# Nanobody variants against a TubC N-terminal docking domain-containing protein

The target is a TubC N-terminal docking domain-containing protein from Pseudomonadaceae.

Target sequence: MAAIDYLREQGLTAQRVGSRVRLKPKGLITEDVRQYVKKHRLVLLAELAANDGEARRMSWKVIRDGRALCTMIGEPTTYHEAQEIARWRWPDAEILEN

Starting nanobody, numbered sequentially along the chain: DVQLVESGGGLVQPGGSLRLSCAASGFTFDNYALSWFRQAPGKEREFIGAIDLRYGFTYYADSEKGRFTISRDNSKNTLYLQMNSLRPEDTAVYYCAAISGRVYITADEVDYWGQGTLVTVSS

Predicted structure:
């Protein structure tokens, strides 16, 4: 039984957004659901990464004000995960596939 | 307080390799990036690259062209700079630096500097 199955049984869909689990619809998020996600966050992130279908890359070009700033390298991430990571350092950053 | 101690500098022949180390201590948060800069004679300090302590990602200046590699020993809080295919123009004082929050590519945003270690590339 996958950890995501409990959330689906509650009528929720889950999406990995960076290092977070986003749930919809918000009206179905109970306190039991919140505690479940808190307790199982790492397992849920792993299951969502395996199943979200988005391409993952290890290398991204960081852009600020239309100019290349640097190349960001790390574990394979989706575009949205990479953007969250870059924007932690530069809130106005854009990223491109390298 | 944050302390940064560089080591590993010295004289090396063109085409050679050298690994610099930076022992970092005094960090109480994961919001710092540990960075390498260098300053050649008559030049301003130049960003080489950094590693983010929060996410573990590395960032490289585009000018490095893949000759330098930044890594970190998580167990010892040590930052490394592996330099390969060294050229005389790589001669500089190399500095370890720590930046809280945002990683900017200019020296003006650095919170803490090490004392630097001299690398001389000469035949």
């Amino acid at each position: 039984m996958a950890a995501i199955d409990y959330l689906r049984e509650q009528g929720l869909t889950a999406q990995r957004v960076g290092s977070r689990v986003r749930l919809k619809p918000k009206g179905l998020i109970t306190e039991d659901v919140r505690q479940y996600v808190k307790k199982h966050r790492l397992v849920l992130l792993a299951e969502l990464a395996a199943n979200d279908g988005e391409a993952r890359r290890m290398s991204w070009k960081v852009i600020r004000d239309g100019r290349a700033l640097c190349t960001m390298i790390g574990e394979p991430t989706t575009y949205h995960e990479a953007q969250e990571i870059a924007r932690w350092r530069w809130p106005d950053a854009e990223i491109l596939e390298n | 307080d944050v302390q940064l101690v560089e080591s590993g500098g010295g004289l090396v022949q063109p085409g050679g390799s050298l690994r610099l180390s930076c022992a970092a201590s005094g960090f109480t948060f994961d919001n710092y990036a540990l960075s390498w800069f260098r300053q050649a004679p008559g030049k301003e300090r130049e960003f080489i690259g950094a590693i983010d302590l929060r996410y573990g990602f590395t960032y490289y200046a585009d000018s490095e062209k893949g000759r330098f590699t930044i890594s970190r020993d998580n167990s010892k809080n040590t930052l490394y700079l592996q330099m390969n295919s060294l050229r005389p123009e790589d001669t500089a004082v190399y500095y370890c630096a720590a930046i809280s929050g945002r990683v900017y590519i200019t020296a003006d945003e650095v919170d803490y500097w090490g004392q630097g270690t001299l690398v001389t590339v000469s035949s």

All structures and binding changes described here are computed, and none is confirmed by measurement.

## Aspartate 52 to serine

Versus the starting sequence, this CDR2 edit is predicted to bind far worse. Binder Asp52 forms a salt bridge with target Arg89, and with serine there the binder has no reliable placement. Loss of the charge pairing is a plausible cause. The start remains the parent sequence, on which the next design is built.

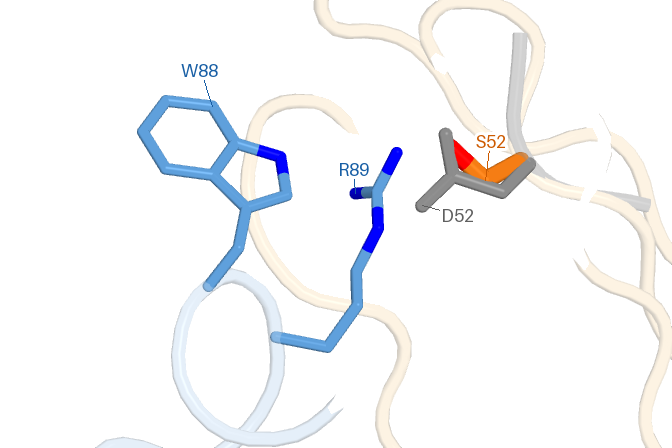
Aspartate 52 (gray) to serine (orange), overlaid on the parent pose beside target Trp88 and Arg89 (blue). Throughout, dashed lines are the polar contacts of just the one model drawn; some don't hold up in repeat predictions, and the text doesn't count them.

## Tyrosine 32 to phenylalanine and phenylalanine 57 to leucine

The binding prediction for this pair is a loss. In the parent sequence, CDR1 Tyr32 makes a backbone hydrogen bond to target Arg89, while CDR2 Phe57 lies against target Met72, Ile73, Gly74, Thr77 and Ile85. The edited complex is too uncertain to show which edit is responsible, and neither is kept.

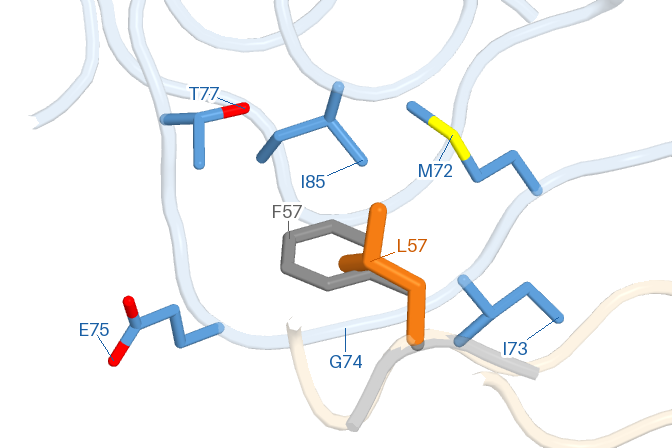
Phenylalanine 57 to leucine, overlaid on the parent pose near target Met72, Ile73 and Ile85.

## Phenylalanine 57 to methionine

Once this edit is made, the modelled interaction with the target is strengthened. Binder Met57 still covers target Met72, Ile73 and Gly74, though not Thr77 or Ile85. In CDR1, Asn31 gains contact with target Trp88, and Tyr32 loses its hydrogen bond. Flexible methionine may fit this surface more comfortably than a rigid ring. This design becomes the parent sequence.

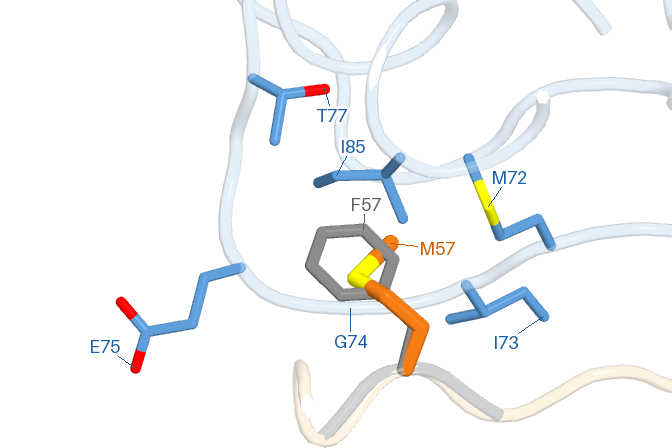
Phenylalanine 57 to methionine, with target Met72, Ile73, Gly74, Thr77 and Ile85.

## Alanine 33 to glycine and isoleucine 105 to leucine

These edits leave predicted binding essentially as it was. CDR1 Ala33 only grazes target Arg89, and glycine makes no stable contact. CDR3 Ile105 meets target Leu69, Cys70 and Trp90, whereas leucine retains only Trp90. Binder Asn31 also leaves target Trp88. The contacts do not explain why these losses cost so little, and the edits are not carried forward.

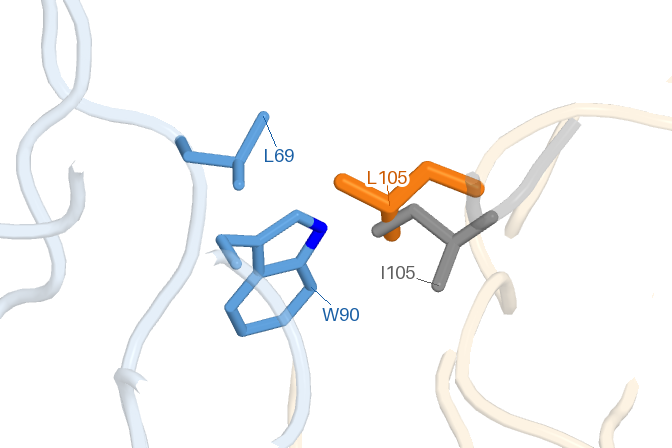
Isoleucine 105 to leucine, with the parent overlaid on the new pose near target Leu69 and Trp90.

## Methionine 57 to leucine

Relative to the parent sequence, this edit sharply lowers predicted affinity. Binder Met57 rests on target Met72, Ile73 and Gly74, but the leucine design cannot be placed with confidence. The two side chains are hydrophobic and similar in size, so leucine's branched shape may be the difficulty. Methionine stays.

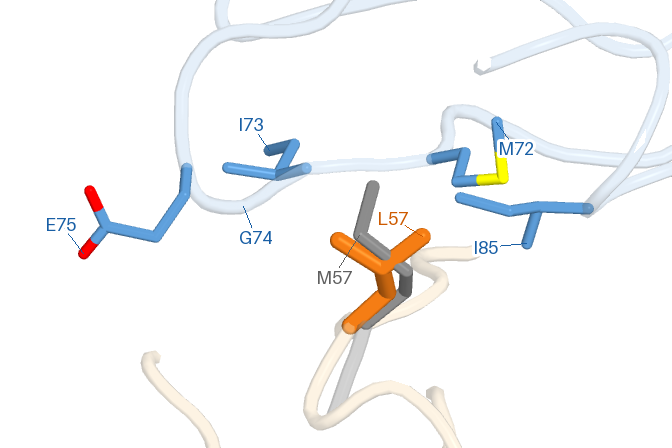
Methionine 57 to leucine, beside target Met72, Ile73 and Gly74.

## Aspartate 52 to glutamine

Versus the parent sequence, this design is predicted to bind far worse. Binder Asp52 is only marginally in contact with target Arg89 in this parent, yet glutamine leaves no well-defined complex. As with serine, the result suggests that a neutral polar group cannot replace a negative charge near the arginine. Aspartate is retained.

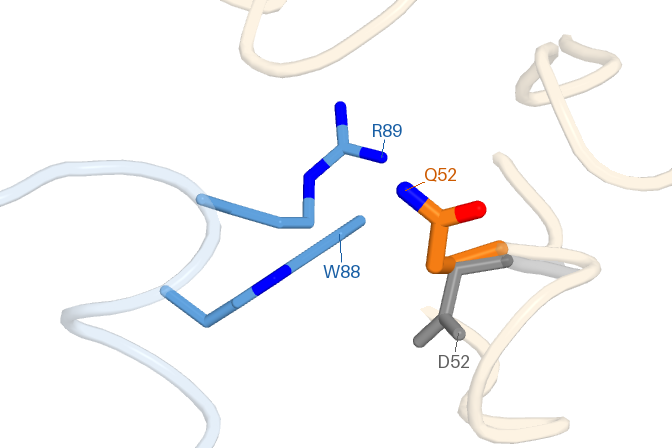
Aspartate 52 to glutamine, near target Trp88 and Arg89.

## Glycine 101 to leucine and isoleucine 105 to phenylalanine

The binding prediction for these CDR3 edits is a gain. Binder Gly101 offers a backbone hydrogen bond to target Arg89, whereas leucine lays a side chain against target Trp88 and Arg89. Binder Phe105 keeps isoleucine's contacts with target Cys70 and Trp90 but not Leu69.

The loop between them also engages: binder Arg102 forms a backbone-to-backbone hydrogen bond with target Arg89, and binder Tyr104 bonds to target Asp65 and rests on Leu69. Better seating of the whole loop may explain the gain, though neither edit can be credited alone. Both enter the parent sequence.

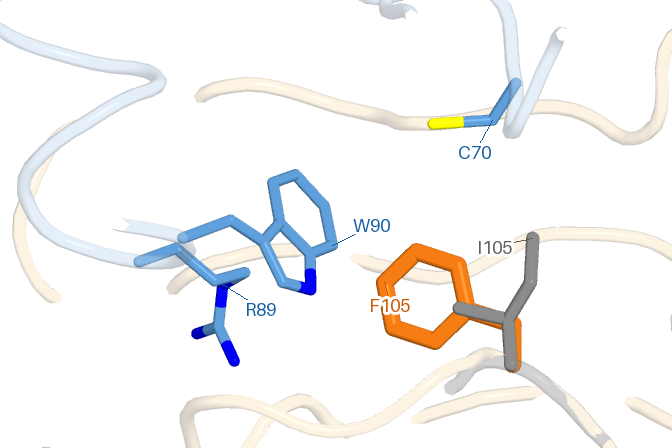
Isoleucine 105 to phenylalanine, with the earlier binder overlaid on the new pose near target Cys70, Arg89 and Trp90.

## Aspartate 52 to valine and tyrosine 59 to threonine

Once these CDR2 edits are made, the modelled interaction is severely undermined. In the parent sequence, Asp52 forms a salt bridge with target Arg89, and Tyr59 covers target Cys70, Met72 and Trp90. The design removes both the charge and the ring and yields no dependable pose. Either loss could matter, and both edits are dropped.

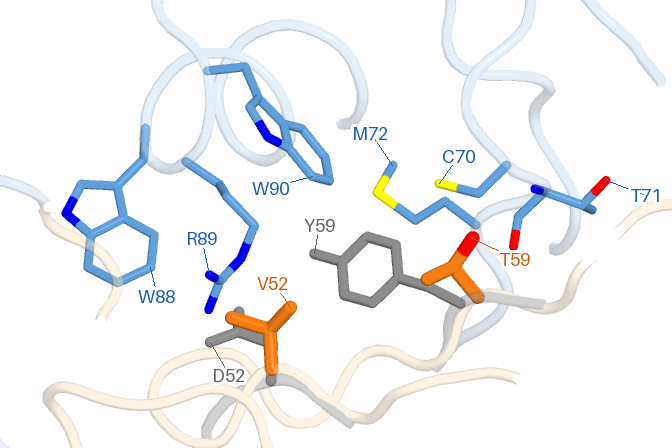
Aspartate 52 to valine and tyrosine 59 to threonine, overlaid on the parent pose near target Cys70, Met72, Arg89 and Trp90.

## Leucine 101 to valine and arginine 102 to glycine

This pair leaves computed binding about where it was. Binder Val101 touches target Trp88 and Arg89 as leucine does. Binder Gly102 gives up packing against target Pro91 but keeps the backbone bond to Arg89, which needs no side chain. Framework Asp62 gains contact with target Cys70. The preserved contacts may account for the tolerance. The parent sequence is unchanged.

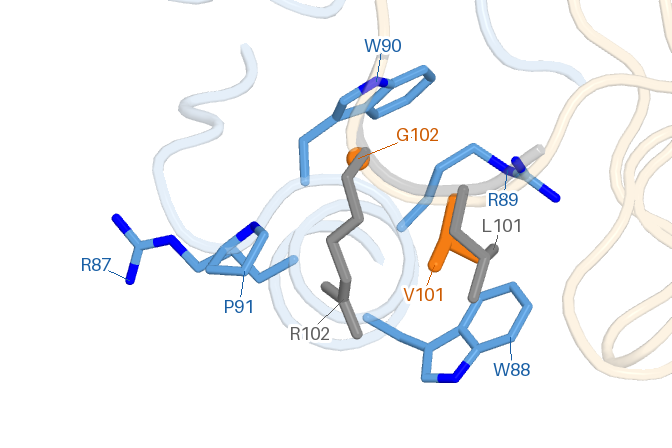
Leucine 101 to valine and arginine 102 to glycine, with target Trp88, Arg89 and Pro91.

## Tyrosine 55 to glycine

Relative to the parent sequence, this edit greatly lowers expected affinity. CDR2 Tyr55 sits against target Pro25, Ile85 and Trp88, a nonpolar group well suited to an aromatic ring. With glycine, the binder's placement becomes uncertain, probably because that packing is gone and the loop is more flexible. Tyrosine stays.

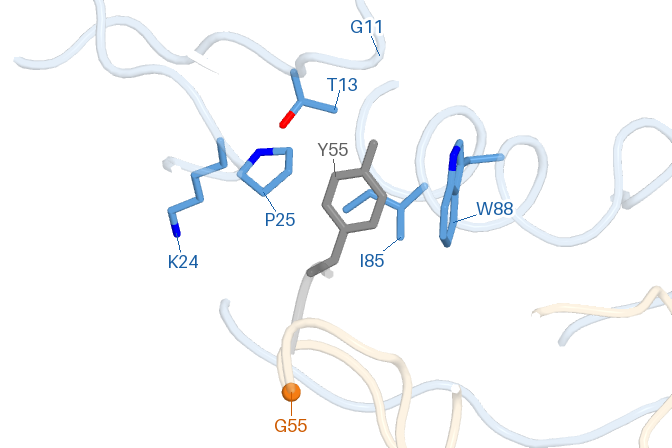
Tyrosine 55 to glycine, overlaid on the parent pose near target Pro25, Ile85 and Trp88.

## Tyrosine 32 to valine and serine 100 to asparagine

Versus the parent sequence, this design is predicted to bind worse. Binder positions 32 in CDR1 and 100 in CDR3 only brush target Arg89, both before and after the edits. The contacts do not explain the decline, and neither edit is kept.

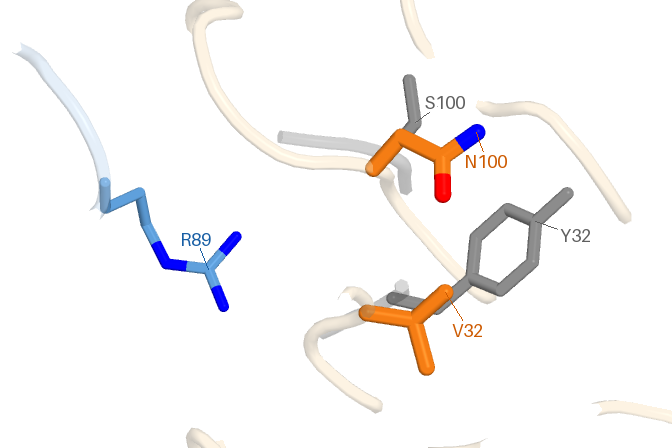
Tyrosine 32 to valine and serine 100 to asparagine, near target Arg89.

## Leucine 101 to proline and tyrosine 104 to glycine

The binding prediction for this pair is no appreciable change. Binder Pro101 keeps contact with target Arg89 but not Trp88. Binder Tyr104 lies against target Arg64 and Leu69 and bonds to Asp65, whereas glycine hardly reaches the surface. Framework Asp62 gains contact with target Cys70. The tyrosine's contacts appear dispensable in this combination. The parent sequence stands.

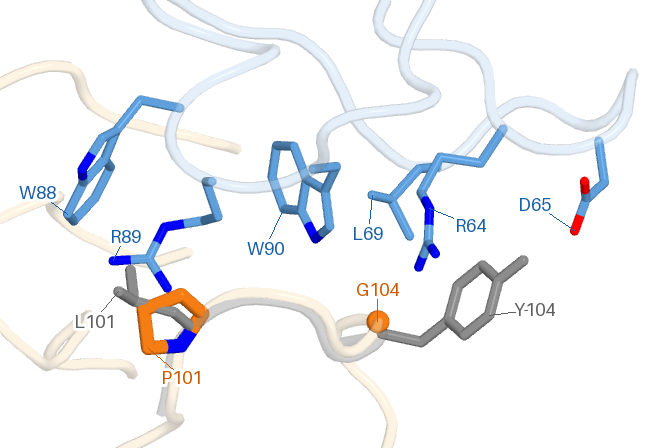
Leucine 101 to proline and tyrosine 104 to glycine, with target Arg64, Asp65, Leu69, Trp88 and Arg89.

## Arginine 54 to tryptophan and leucine 101 to methionine

Once these edits are made, the modelled interaction is weakened. CDR2 Arg54 hydrogen-bonds to the backbone of target Gly11 and leans on target Pro25 and Trp88; tryptophan keeps only the Trp88 contact. Binder Met101 preserves leucine's contacts with target Trp88 and Arg89. This points toward position 54, although the edits are not separated. Both are set aside.

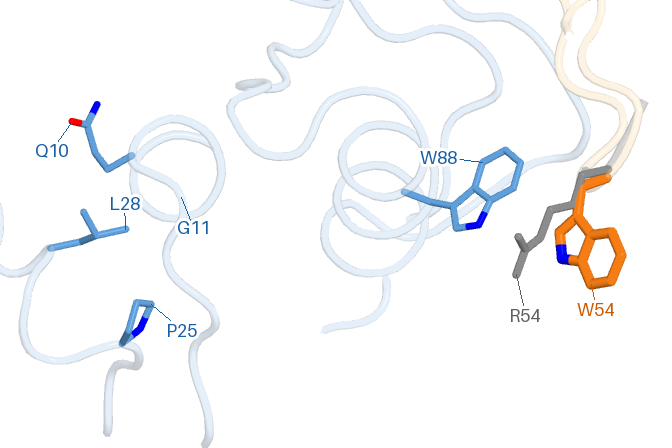
Arginine 54 to tryptophan, near target Gly11, Pro25 and Trp88.

## Valine 103 to arginine

This CDR3 edit leaves predicted binding basically as it was. Both residues make a backbone hydrogen bond to target Trp90. An interaction through the main chain can survive a large change in size and charge, which probably explains the tolerance. The parent sequence keeps valine.

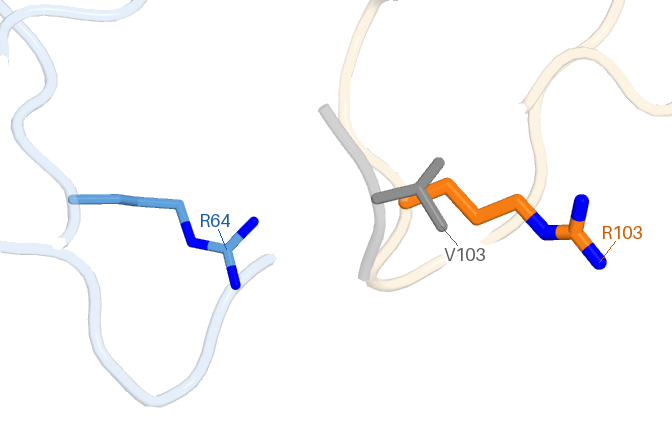
Valine 103 to arginine, near target Arg64.

## Arginine 54 to leucine and tyrosine 104 to glutamine

Relative to the parent sequence, these edits lower computed affinity substantially. Binder Leu54 touches target Pro25 and Leu28 but loses the Gly11 bond and the Trp88 contact. Binder Gln104 only skims target Arg64 and Trp90, without tyrosine's packing or its bond to target Asp65.

Elsewhere, binder Asp62 loses its hydrogen bond to target Thr71, and binder Leu101 and Arg102 lose their hold on target Arg89. Such scattered losses suggest a shift across the interface. Neither edit is retained.

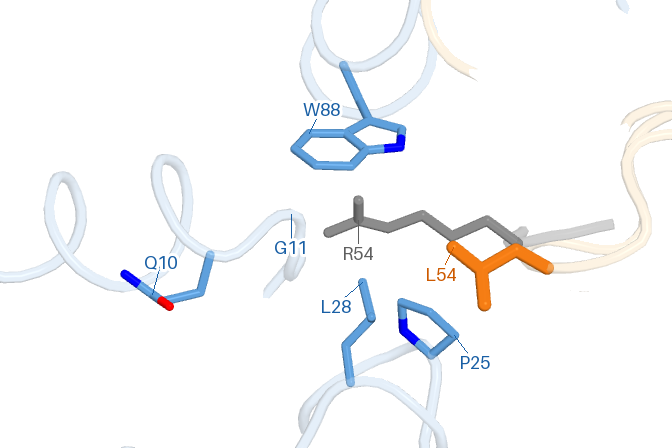
Arginine 54 to leucine, with target Gly11, Pro25, Leu28 and Trp88.

## Tyrosine 59 to proline and tyrosine 104 to threonine

The binding prediction for this pair is a large loss. The edits remove binder Tyr59 from target Cys70, Met72 and Trp90, and binder Tyr104 from target Arg64, Asp65 and Leu69. No trustworthy pose results. Proline might also distort neighboring binder Thr58 and Tyr60, which pair with the target backbone, but its effect is not isolated. Both edits are dropped.

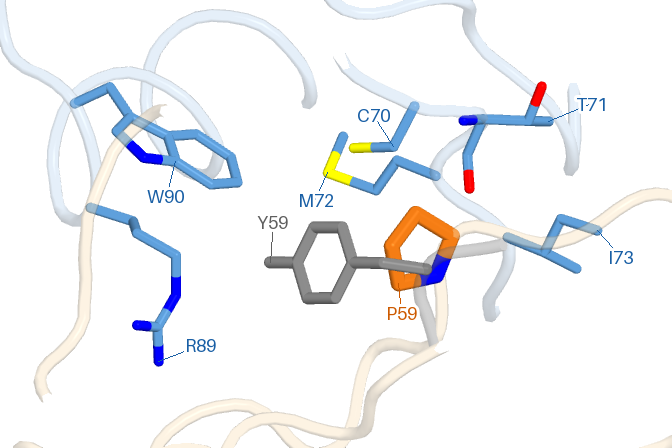
Tyrosine 59 to proline, overlaid on the parent pose near target Cys70, Met72 and Trp90.

## Tyrosine 55 to tryptophan and leucine 101 to glutamate

Versus the parent sequence, this design is expected to bind worse. Binder Trp55 keeps tyrosine's contacts and extends to target Thr13 and Lys24. Binder Glu101 touches target Trp88 but loses Arg89, despite their opposite charges.

Binder Tyr104 gains a hydrogen bond to target Arg64, and binder Phe105 reaches target Arg89. However, binder Arg102 disengages from target Arg89 and Pro91, and binder Asp62 loses its bond to target Thr71. These losses may outweigh the additions, and the edits are not kept.

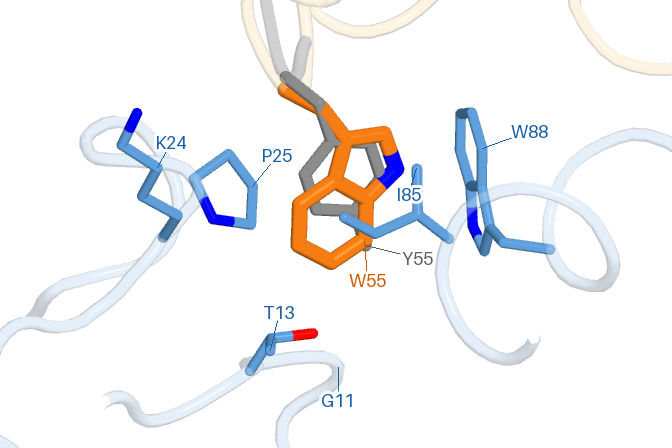
Tyrosine 55 to tryptophan, with target Thr13, Lys24, Pro25, Ile85 and Trp88.

## Valine 103 to arginine and tyrosine 104 to tryptophan

Once these edits are made, the modelled interaction is strengthened. Binder Arg103 keeps the backbone bond to target Trp90. Binder Trp104 gives up the bond to target Asp65 but spans Arg67 as well as Arg64 and Leu69. Binder Arg102 adds a backbone hydrogen bond to target Arg64, and binder Phe105 reaches target Leu69.

Because arginine 103 alone changes little, tryptophan is the likely contributor, possibly in concert with it. Its broad ring suits both leucine and the long side chains of arginine. Both edits enter the parent sequence.

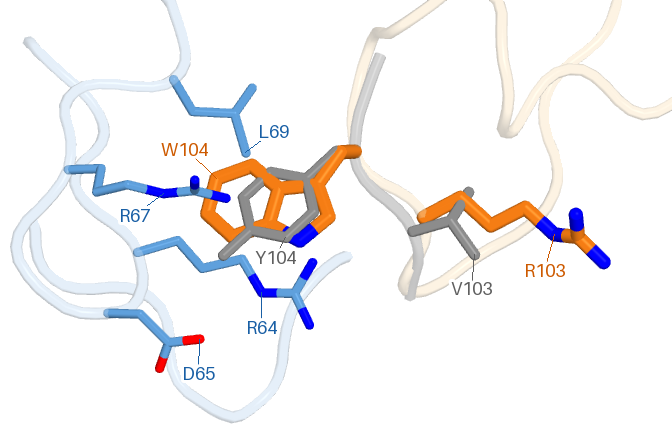
Valine 103 to arginine and tyrosine 104 to tryptophan, with target Arg64, Asp65, Arg67 and Leu69.

## Aspartate 52 to tryptophan and threonine 58 to phenylalanine

These CDR2 edits reduce predicted binding drastically. Binder Asp52 only grazes target Arg89 in this parent; tryptophan packs against target Trp88 and Arg89 but removes the negative charge. Binder Phe58 keeps the backbone pairing with target Ile73 but lacks the hydroxyl through which threonine also bonds to it. Either polar loss may contribute, and neither edit is kept.

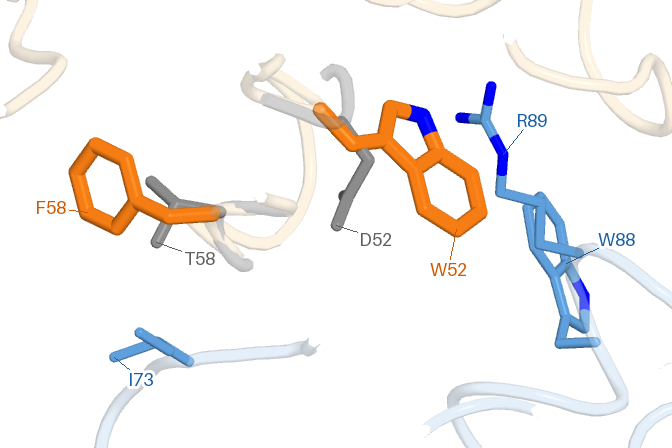
Aspartate 52 to tryptophan and threonine 58 to phenylalanine, with target Ile73, Trp88 and Arg89.

## The combined edits

The highest-ranked design carries phenylalanine 57 to methionine, glycine 101 to leucine, valine 103 to arginine, tyrosine 104 to tryptophan and isoleucine 105 to phenylalanine. It is predicted to bind far better than the start, with a confidently modelled interface.

Final sequence: DVQLVESGGGLVQPGGSLRLSCAASGFTFDNYALSWFRQAPGKEREFIGAIDLRYGMTYYADSEKGRFTISRDNSKNTLYLQMNSLRPEDTAVYYCAAISLRRWFTADEVDYWGQGTLVTVSS

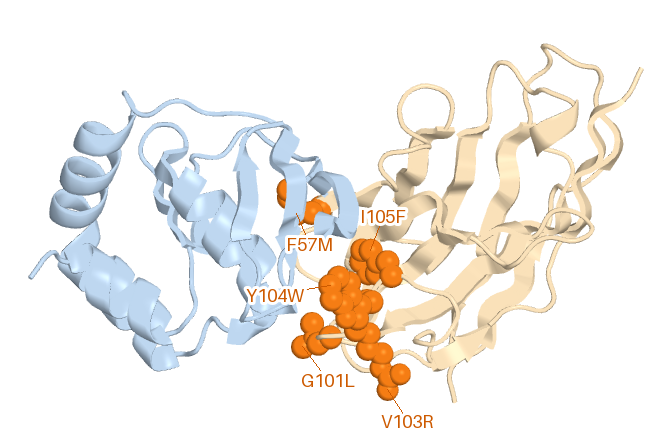
The final complex, with the target pale blue, the binder pale orange and side chains that differ from the start as orange spheres.

The predictions favor a binder that pairs with the target's strand, with binder Thr58 and Tyr60 bonding to target Ile73 and Thr71, and binder Asp62 forming a salt bridge with target Lys61. In CDR2 they favor aspartate at 52 near target Arg89, arginine at 54, tyrosines at 55 and 59 over nonpolar surfaces, and flexible methionine at 57.

In CDR3 they favor a nonpolar residue at 101 against target Trp88 and Arg89, together with tryptophan at 104 and phenylalanine at 105 around target Leu69. Binder positions 102 and 103 appear to work mainly through their backbones and tolerate the replacements tried.

They argue against removing the charge at binder position 52, placing leucine at 57 or stripping the ring from 55. Replacing binder Arg54, Thr58 or Tyr59, or placing glutamate at 101, also looks unfavorable, although that evidence comes only from paired edits.